User: The target is a winged helix-turn-helix transcriptional regulator from Gordonia.

Target sequence: MTDRTTRDHAYLDSDLGFLLARGSATLSRATNAALVPVGLKVRAYSVLAAVCDEPDGATQRRLATTVGLDPSQIVALVDELEGRGLVVRTVDPADRRNKLISVTAEGIRLADKASRISAQVSAEHFPDVPAKDLATMRRVLRLLGE

Starting antibody Fv: VH: EVQLQQSGPVLVKPGASVKISCKASGYDFTFFAMHWVRQSNGKSLEWIGRILPHNGSASYKHNFKDKASLTVDKSSSTAYMELHSLTSEDSAVYYCARFWLDYWGQGTTLTVSS VL: QAVVTQESALTTSPGETVTLTCRSSTGAALDDPFLNWVQEKPDHLFTGLIAGADVRLPGVPARFSGSLIGDKAALTITGAQTEDEAIYFCALNYNSERVFGGGTKLTVL

Predicted complex (target, then binder):
């Protein structure tokens, strides 16, 4: 029996959860290496970008939900960004027990640079993928994160 | 320190094939694509293609699809470009460059002469 | 097909500010955010200066900066030095292919 070791299917090749995890790990390693010139890692960049997307400010709890991190990870990353003058904490005027995180002008400039680096790394990893397929992937991934 | 070291100059006759090497050091070879570029008589640069060492995925400028073949050897951190069916119009200096065009090899002069 | 246009030659003096430009037939800033600037010095010595239109690469002197101005990408040298005499290329992506400009020869007298 010459085909005993031949499989009719590959478990991981069709598993969306595995494919997403492996793809994310591959892109994150490359993006972390590419972000060295701007002094950020992917998670810090993701938090900074999330703050940029909140023009009226956001609580750390909201940022944690947006980027998919636990509360201790968010606190550490916001502390790092604040220490570099990229974000600020202010008292929420509607609830003085809360702090709102908002971006500085330098934070916006750095996020713009980091986003272009991230986009170039992504482009190098999808060399012959049509723009339509990438648009579909973005749309589907956004639905998953809601 | 990032370095890209290319193989030495090559003189061949029309119709031959040649394989140019580019050995990378000073970074993780698998993280970034390697691009190949040539500089012909004059100052113009022409992009040939790129390869991602992580999975061997290569893409080419449309007019180089039948001219060039890109491969990698991850164990030696070396990228290769094979050029086929050479003509005198392929005489140029050929470069490897890292994905941002930030670090370049020293160039490999190819002369195709009858 | 994208055509990437650069000034063929520019002359400046030490201490002056000079701006090199890069434009595609399809608009570099509109179609391709992945613009690179590369310096060629004698004996085929190529070095990257700028990635992502305005990210200065490690080891590149602070006098070099990248920007987008209207439909052009720009490389500005603030306080040019004699060692900046070189050929400068821009590169961008178009339809998943890298496209180089023709290069600008900068002379510093």
């Amino acid at each position: 029996m010459t085909d005993r070791t031949t499989r009719d299917h590959a478990y991981l090749d069709s598993d969306l959860g595995f494919l997403l995890a492996r793809g994310s790990a591959t892109l994150s390693r490359a993006t972390n290496a590419a972000l060295v010139p701007v002094g950020l890692k992917v998670r810090a960049y993701s938090v900074l970008a999330a703050v940029c997307d909140e023009p009226d400010g956001a609580t750390q709890r909201r940022l944690a939900t947006t980027v998919g991190l636990d509360p201790s990870q968010i606190v550490a990353l916001v502390d790092e960004l604040e220490g570099r003058g990229l974000v600020v904490r202010t008292v929420d005027p509607a609830d003085r027990r809360n702090k709102l995180i908002s971006v500085t002008a330098e934070g916006i400039r750095l996020a713009d640079k980091a986003s272009r680096i991230s986009a170039q790394v992504s482009a190098e990893h999808f060399p012959d993928v049509p723009a339509k397929d990438l648009a579909t992937m973005r749309r589907v991934l956004r639905l998953l994160g809601e | 320190e990032v370095q890209l070291q290319q193989s030495g100059p090559v003189l061949v006759k029309p119709g031959a094939s040649v394989k140019i090497s580019c050995k990378a050091s000073g970074y993780d070879f698998t993280f970034f694509a390697m691009h190949w570029v040539r500089q012909s008589n004059g100052k113009s640069l022409e992009w040939i293609g790129r390869i991602l060492p992580h999975n061997g995925s290569a893409s080419y400028k449309h007019n180089f699809k039948d001219k060039a073949s890109l491969t990698v050897d991850k164990s030696s951190s070396t990228a290769y470009m094979e050029l086929h069916s050479l003509t005198s119009e392929d005489s140029a200096v050929y470069y490897c460059a890292r994905f941002w065009l930030d670090y370049w090899g020293q160039g490999t002069t190819l002369t195709v002469s009858s | 097909q994208a055509v990437v246009t650069q000034e063929s030659a520019l002359t400046t003096s030490p201490g002056e500010t000079v701006t090199l430009t890069c434009r595609s037939s399809t608009g570099a800033a509109l179609d391709d955010p992945f613009l690179n600037w590369v310096q060629e010095k004698p004996d085929h010595l190529f070095t990257g200066l700028i990635a992502g239109a305005d990210v200065r690469l490690p080891g590149v002197p602070a006098r070099f900066s990248g920007s987008l101005i209207g439909d052009k990408a720009a490389l500005t040298i603030t306080g040019a030095q004699t060692e900046d005499e070189a050929i400068y290329f821009c590169a961008l992506n178009y339809n998943s292919e890298r496209v180089f400009g023709g290069g600008t020869k900068l002379t510093v007298l």

Advisor: The structures and binding effects described here, however plausible, are computed rather than measured.

User: Numbering each chain sequentially, evaluate the effect of heavy A33->S, light V55->I and light N93->W on affinity.

Advisor: Predicted affinity increases, and this mutant becomes the baseline. In CDR-H1, heavy S33 adds a hydroxyl that hydrogen-bonds to target E124, which alanine only grazes. In CDR-L2, the longer light I55 keeps valine's contact with target K113 and also reaches I117. Light W93 brushes target Q120. Heavy R50 loses its salt bridge to target E124, but the new contacts may together outweigh that.

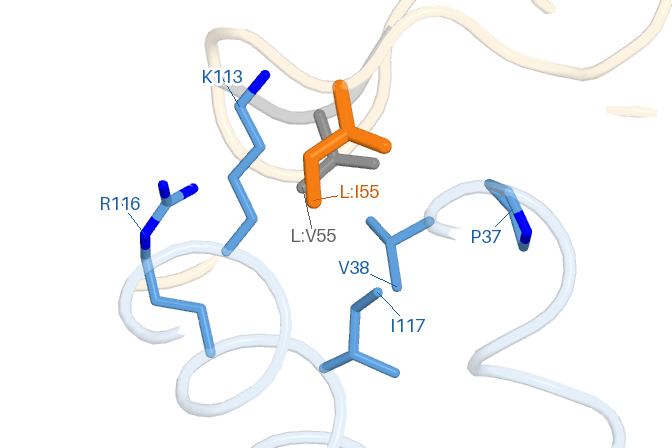
Light V55->I near target K113 and I117, with the old side chain gray, the new one orange and target residues blue. Here and below, any dashes link polar atoms that lie close in one sampled model; only those that persist from model to model count as bonds in the text.

User: Do heavy W100->M, light I55->W and light R56->I reduce affinity?

Advisor: Yes, predicted affinity decreases, so the baseline stays. Heavy W100 in CDR-H3 spans target A34, P37 and I117, whereas methionine holds only I117. Light W55 adds contacts with target P37 and V38, while light I56 loses arginine's faint contact with P37. A ring on the light chain apparently does not make up for the one removed from this hydrophobic patch.

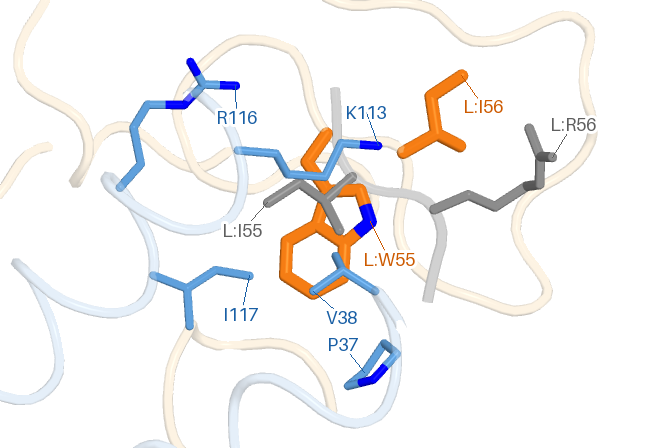
Light I55->W and R56->I, with target P37, V38, K113 and I117.

User: After light F34->I, D54->E and R98->K, how well does the antibody bind?

Advisor: Probably less well than the baseline, by prediction. Light I34 keeps the contact with target Q120 and adds A119, light E54 preserves the salt bridge to target R116, and light K98 skims target Q120 as arginine does. Heavy F32 loses target A34, but the contacts offer no clear explanation.

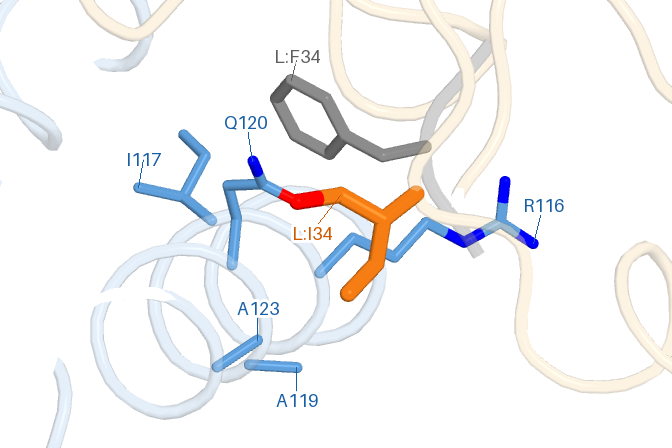
Light F34->I, with target A119, Q120 and A123.

User: What is the effect of heavy S33->A, light D54->L and light R56->G on affinity?

Advisor: Computed affinity decreases. Heavy A33 gives up the hydrogen bond to target E124, light L54 rests against target R116 without pairing with its charge, and light G56 loses a marginal contact with target P37. The two missing polar bonds probably cost more than heavy R50 recovers by regaining its salt bridge.

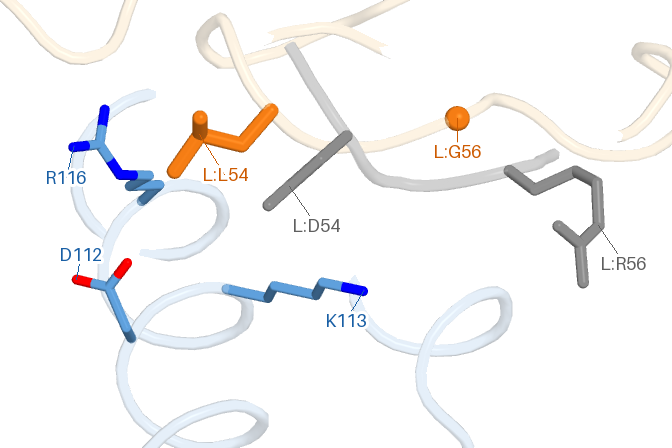
Light D54->L and R56->G, with target D112, K113 and R116.

User: Do heavy S33->D, heavy L52->Y and light D54->T weaken binding?

Advisor: Yes, modelled affinity seems to fall. Heavy D33 replaces a hydrogen bond with a negative charge beside target E124, and light T54 drops the salt bridge to target R116. Heavy Y52 adds a hydrogen bond to target H125, which leucine cannot make, and the antibody shifts on the target. Repulsion and the lost charge pair plausibly dominate.

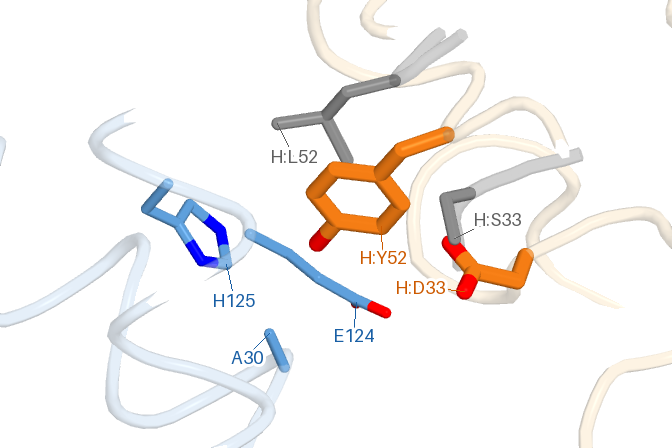
Heavy L52->Y and S33->D, with target A30, E124 and H125.

User: After heavy S33->R and H54->Y, how well does it bind?

Advisor: It is expected to bind far less well. In the baseline, heavy S33 bonds to target E124 and heavy H54 lies against target T26. The mutant cannot be placed reliably, so its contacts are unknown. Arginine complements glutamate in charge but may be too large here, and the tyrosine could also contribute.

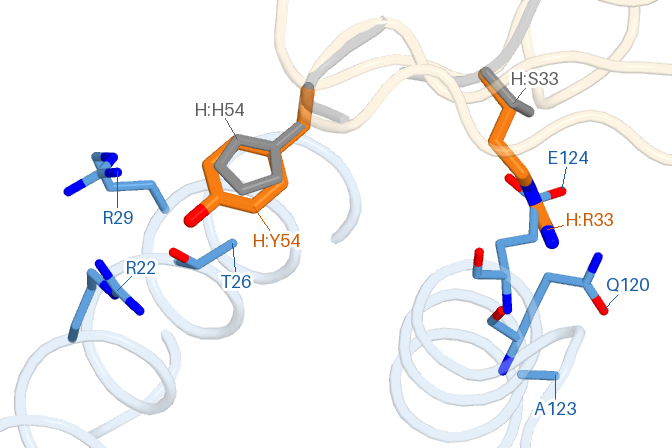
Heavy S33->R and H54->Y laid onto the baseline's pose, with target T26, R29 and E124.

User: Evaluate the effect of heavy F31->D and F32->L on affinity.

Advisor: Predicted affinity increases, and both CDR-H1 substitutions enter the baseline. Heavy D31 keeps phenylalanine's contacts with target R29 and A33 and adds a salt bridge to R29. Heavy L32 still covers target A33 and A34, suggesting these small side chains need no aromatic partner here. Heavy W100 also gains a hydrogen bond to the backbone of target A34, and light L57 meets target P37, so the benefit may be shared.

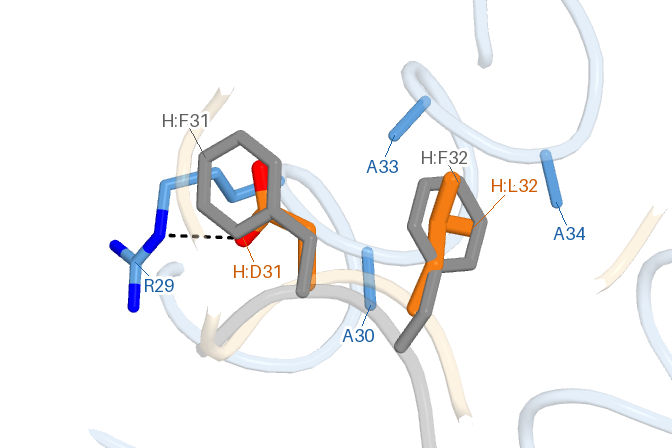
Heavy F31->D and F32->L, with target R29, A33 and A34.

User: Do heavy R50->G, heavy F99->I and light D54->G reduce affinity?

Advisor: Yes, predicted affinity drops sharply. In the current baseline, heavy R50 forms a salt bridge with target E124, heavy F99 sits against target A34 and Q120, and light D54 pairs with target R109 and K113. The mutant has no trustworthy pose. Removing two charged anchors and a central ring at once likely leaves too little to hold it.

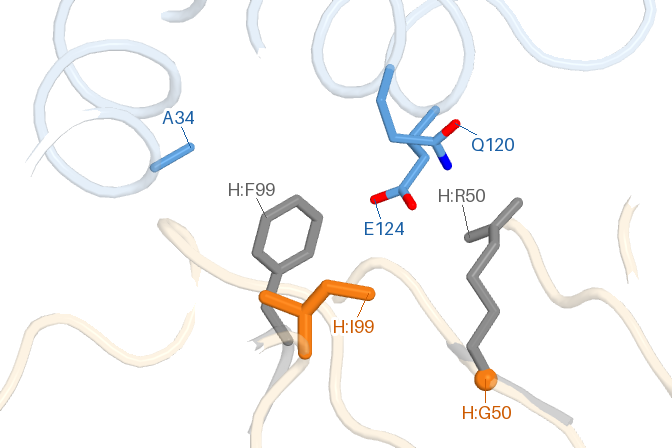
Heavy F99->I and R50->G laid onto the baseline's pose, with target A34, Q120 and E124.

User: With heavy F99->L and light W93->L, how well does it bind?

Advisor: Probably less well, according to the prediction. Heavy L99 loses target Q120 and hardly reaches A34, while light L93 retains only one of tryptophan's glancing contacts, with target Q120. The hydrogen bond from heavy S33 to target E124 also disappears. The rings may fill space and support neighbouring bonds in a way leucine cannot.

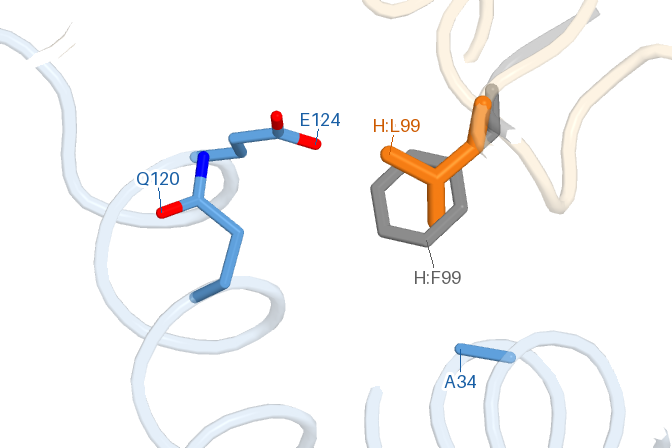
Heavy F99->L, with target A34, Q120 and E124.

User: How do heavy F99->Y, light G52->R and light P58->R affect affinity?

Advisor: Computed affinity decreases greatly, and no dependable binding arrangement emerges. In the baseline, light G52 bonds to target K113 through its backbone, and light P58 grazes target V36. Two arginines could crowd the interface and repel the target's basic residues, while tyrosine's hydroxyl may fit poorly where heavy F99 meets target A34 and Q120.

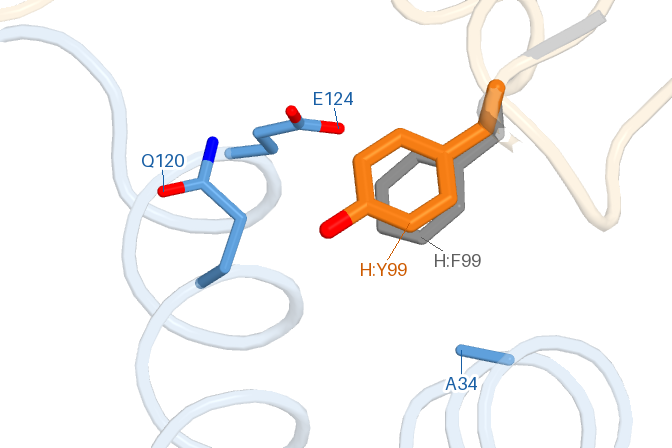
Heavy F99->Y laid onto the baseline's pose, with target A34, Q120 and E124.

User: Do heavy S33->F and S57->R lower affinity?

Advisor: Yes, modelled affinity falls steeply. Heavy F33 presses against target E124 but cannot replace serine's hydrogen bond. Heavy R57 keeps the contact with target P127 and adds a salt bridge to D128. Covering a carboxylate with a nonpolar ring may cost much more than that new pair returns.

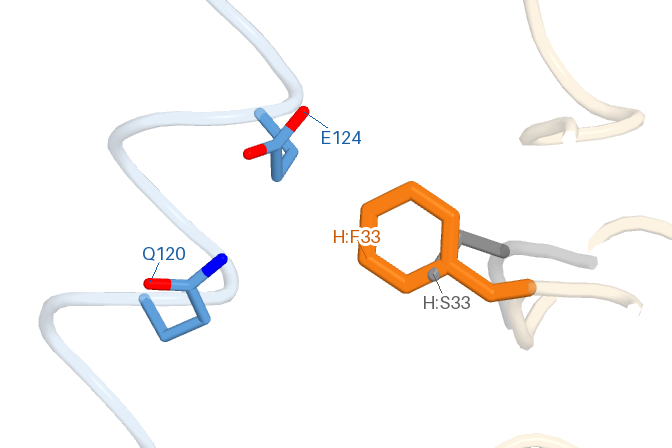
Heavy S33->F, with target Q120 and E124.

User: After heavy S33->K, light D54->W and light P58->L, how well does it bind?

Advisor: It is predicted to bind less well. Heavy K33 trades serine's bond for a salt bridge to target E124 and a hydrogen bond to Q120, which looks favorable. However, light W54 lies on target R109 and K113 without aspartate's salt bridges, light L58 makes no lasting contact, and heavy F99 loses target Q120. The lysine itself may therefore not be the problem.

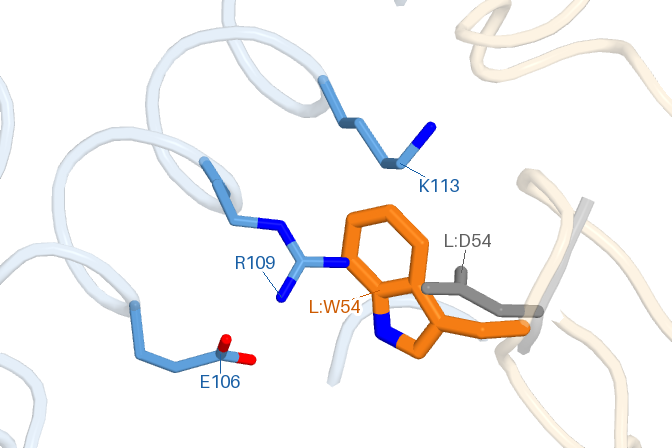
Light D54->W, with target E106, R109 and K113.

User: Evaluate the effect of light A29->I, P33->H and Y94->D on affinity.

Advisor: Predicted affinity increases, making this mutant the baseline. None of the new residues touches the target consistently, and light H33 gives up proline's contacts with target R116 and I117. Light D31 now meets target R116, while heavy W100 gains target A33 and loses I117. The loops may settle differently, but the contacts do not explain the gain.

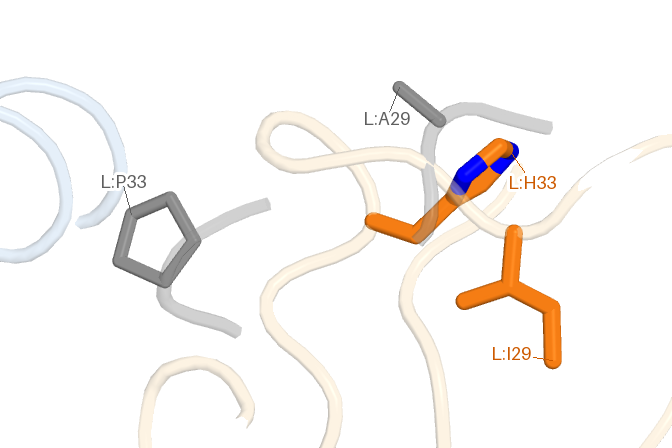
Light P33->H and A29->I, with the old binder laid onto the new pose and no target residue close enough to draw.

User: Do heavy L32->Y and F99->H reduce affinity?

Advisor: Yes, affinity is expected to decrease. Heavy Y32 gains a hydrogen bond to the backbone of target A33 but leaves A34. Heavy F99 now contacts target A34, Q120, V121 and E124, whereas the smaller, more polar histidine merely brushes A34. Heavy H35 and W100 also lose their hydrogen bonds to the target, suggesting a loosened core.

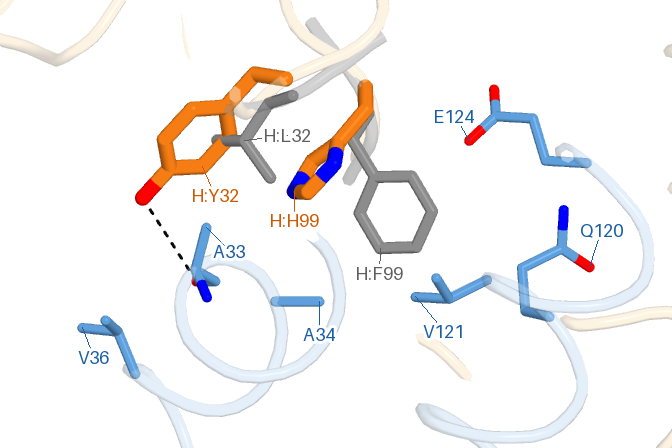
Heavy F99->H and L32->Y, with target A33, A34, Q120, V121 and E124.

User: After light D31->T and E97->Q, how well does it bind?

Advisor: Probably about as well as before, by prediction, so the baseline stands. Light T31 rests on target R116 as aspartate does, and light position 97 has no persistent contact with either side chain. Neither acid forms a salt bridge to the target, which may be why their charges seem dispensable.

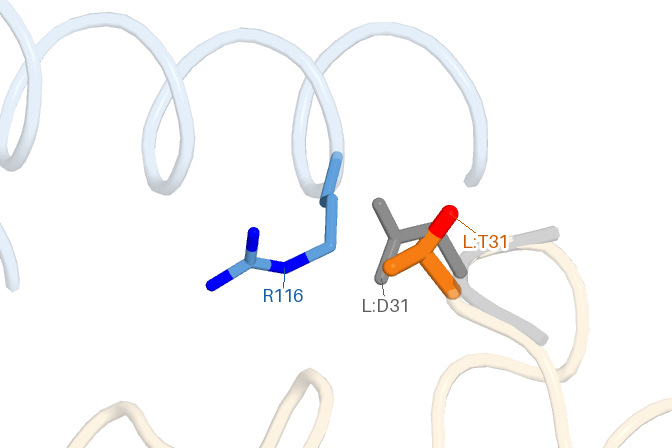
Light D31->T, with target R116.

User: Which design is best overall?

Advisor: The best carries heavy F31->D, F32->L and A33->S with light A29->I, P33->H, V55->I, N93->W and Y94->D. It is predicted to bind far better than the start, and its interface is modelled with confidence.

Final sequence: VH: EVQLQQSGPVLVKPGASVKISCKASGYDFTDLSMHWVRQSNGKSLEWIGRILPHNGSASYKHNFKDKASLTVDKSSSTAYMELHSLTSEDSAVYYCARFWLDYWGQGTTLTVSS VL: QAVVTQESALTTSPGETVTLTCRSSTGAILDDHFLNWVQEKPDHLFTGLIAGADIRLPGVPARFSGSLIGDKAALTITGAQTEDEAIYFCALWDNSERVFGGGTKLTVL

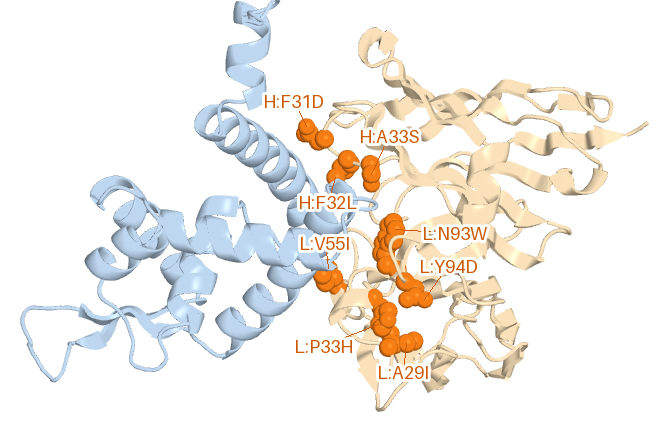
The whole final complex, with the target pale blue, the binder pale orange and side chains that differ from the start as orange spheres.

User: What does this target want from a binder?

Advisor: Every mutant combines substitutions, so preferences at single positions are inferences. The predictions favor an aromatic core, with heavy F99 against target A34, Q120, V121 and E124, and heavy W100 against target A33, A34 and P37. Nonpolar side chains surround it: heavy L32 on target A33 and A34, light F34 on target A119 and Q120, and light I55 on target K113 and I117.

They also favor polar partners for the target's charges. Heavy S33 and H35 hydrogen-bond to target E124, and heavy R50 bonds to its backbone. Light D54 pairs with target R116, beside a backbone bond from the tiny light G52. An acid at heavy 31 may help near target R29, though that salt bridge is absent from the final model.

The predictions argue against acidic or bulky residues at heavy 33, replacing the rings at heavy 99 and 100, and giving up aspartate at light 54. New contacts elsewhere do not rescue the mutants that make those changes.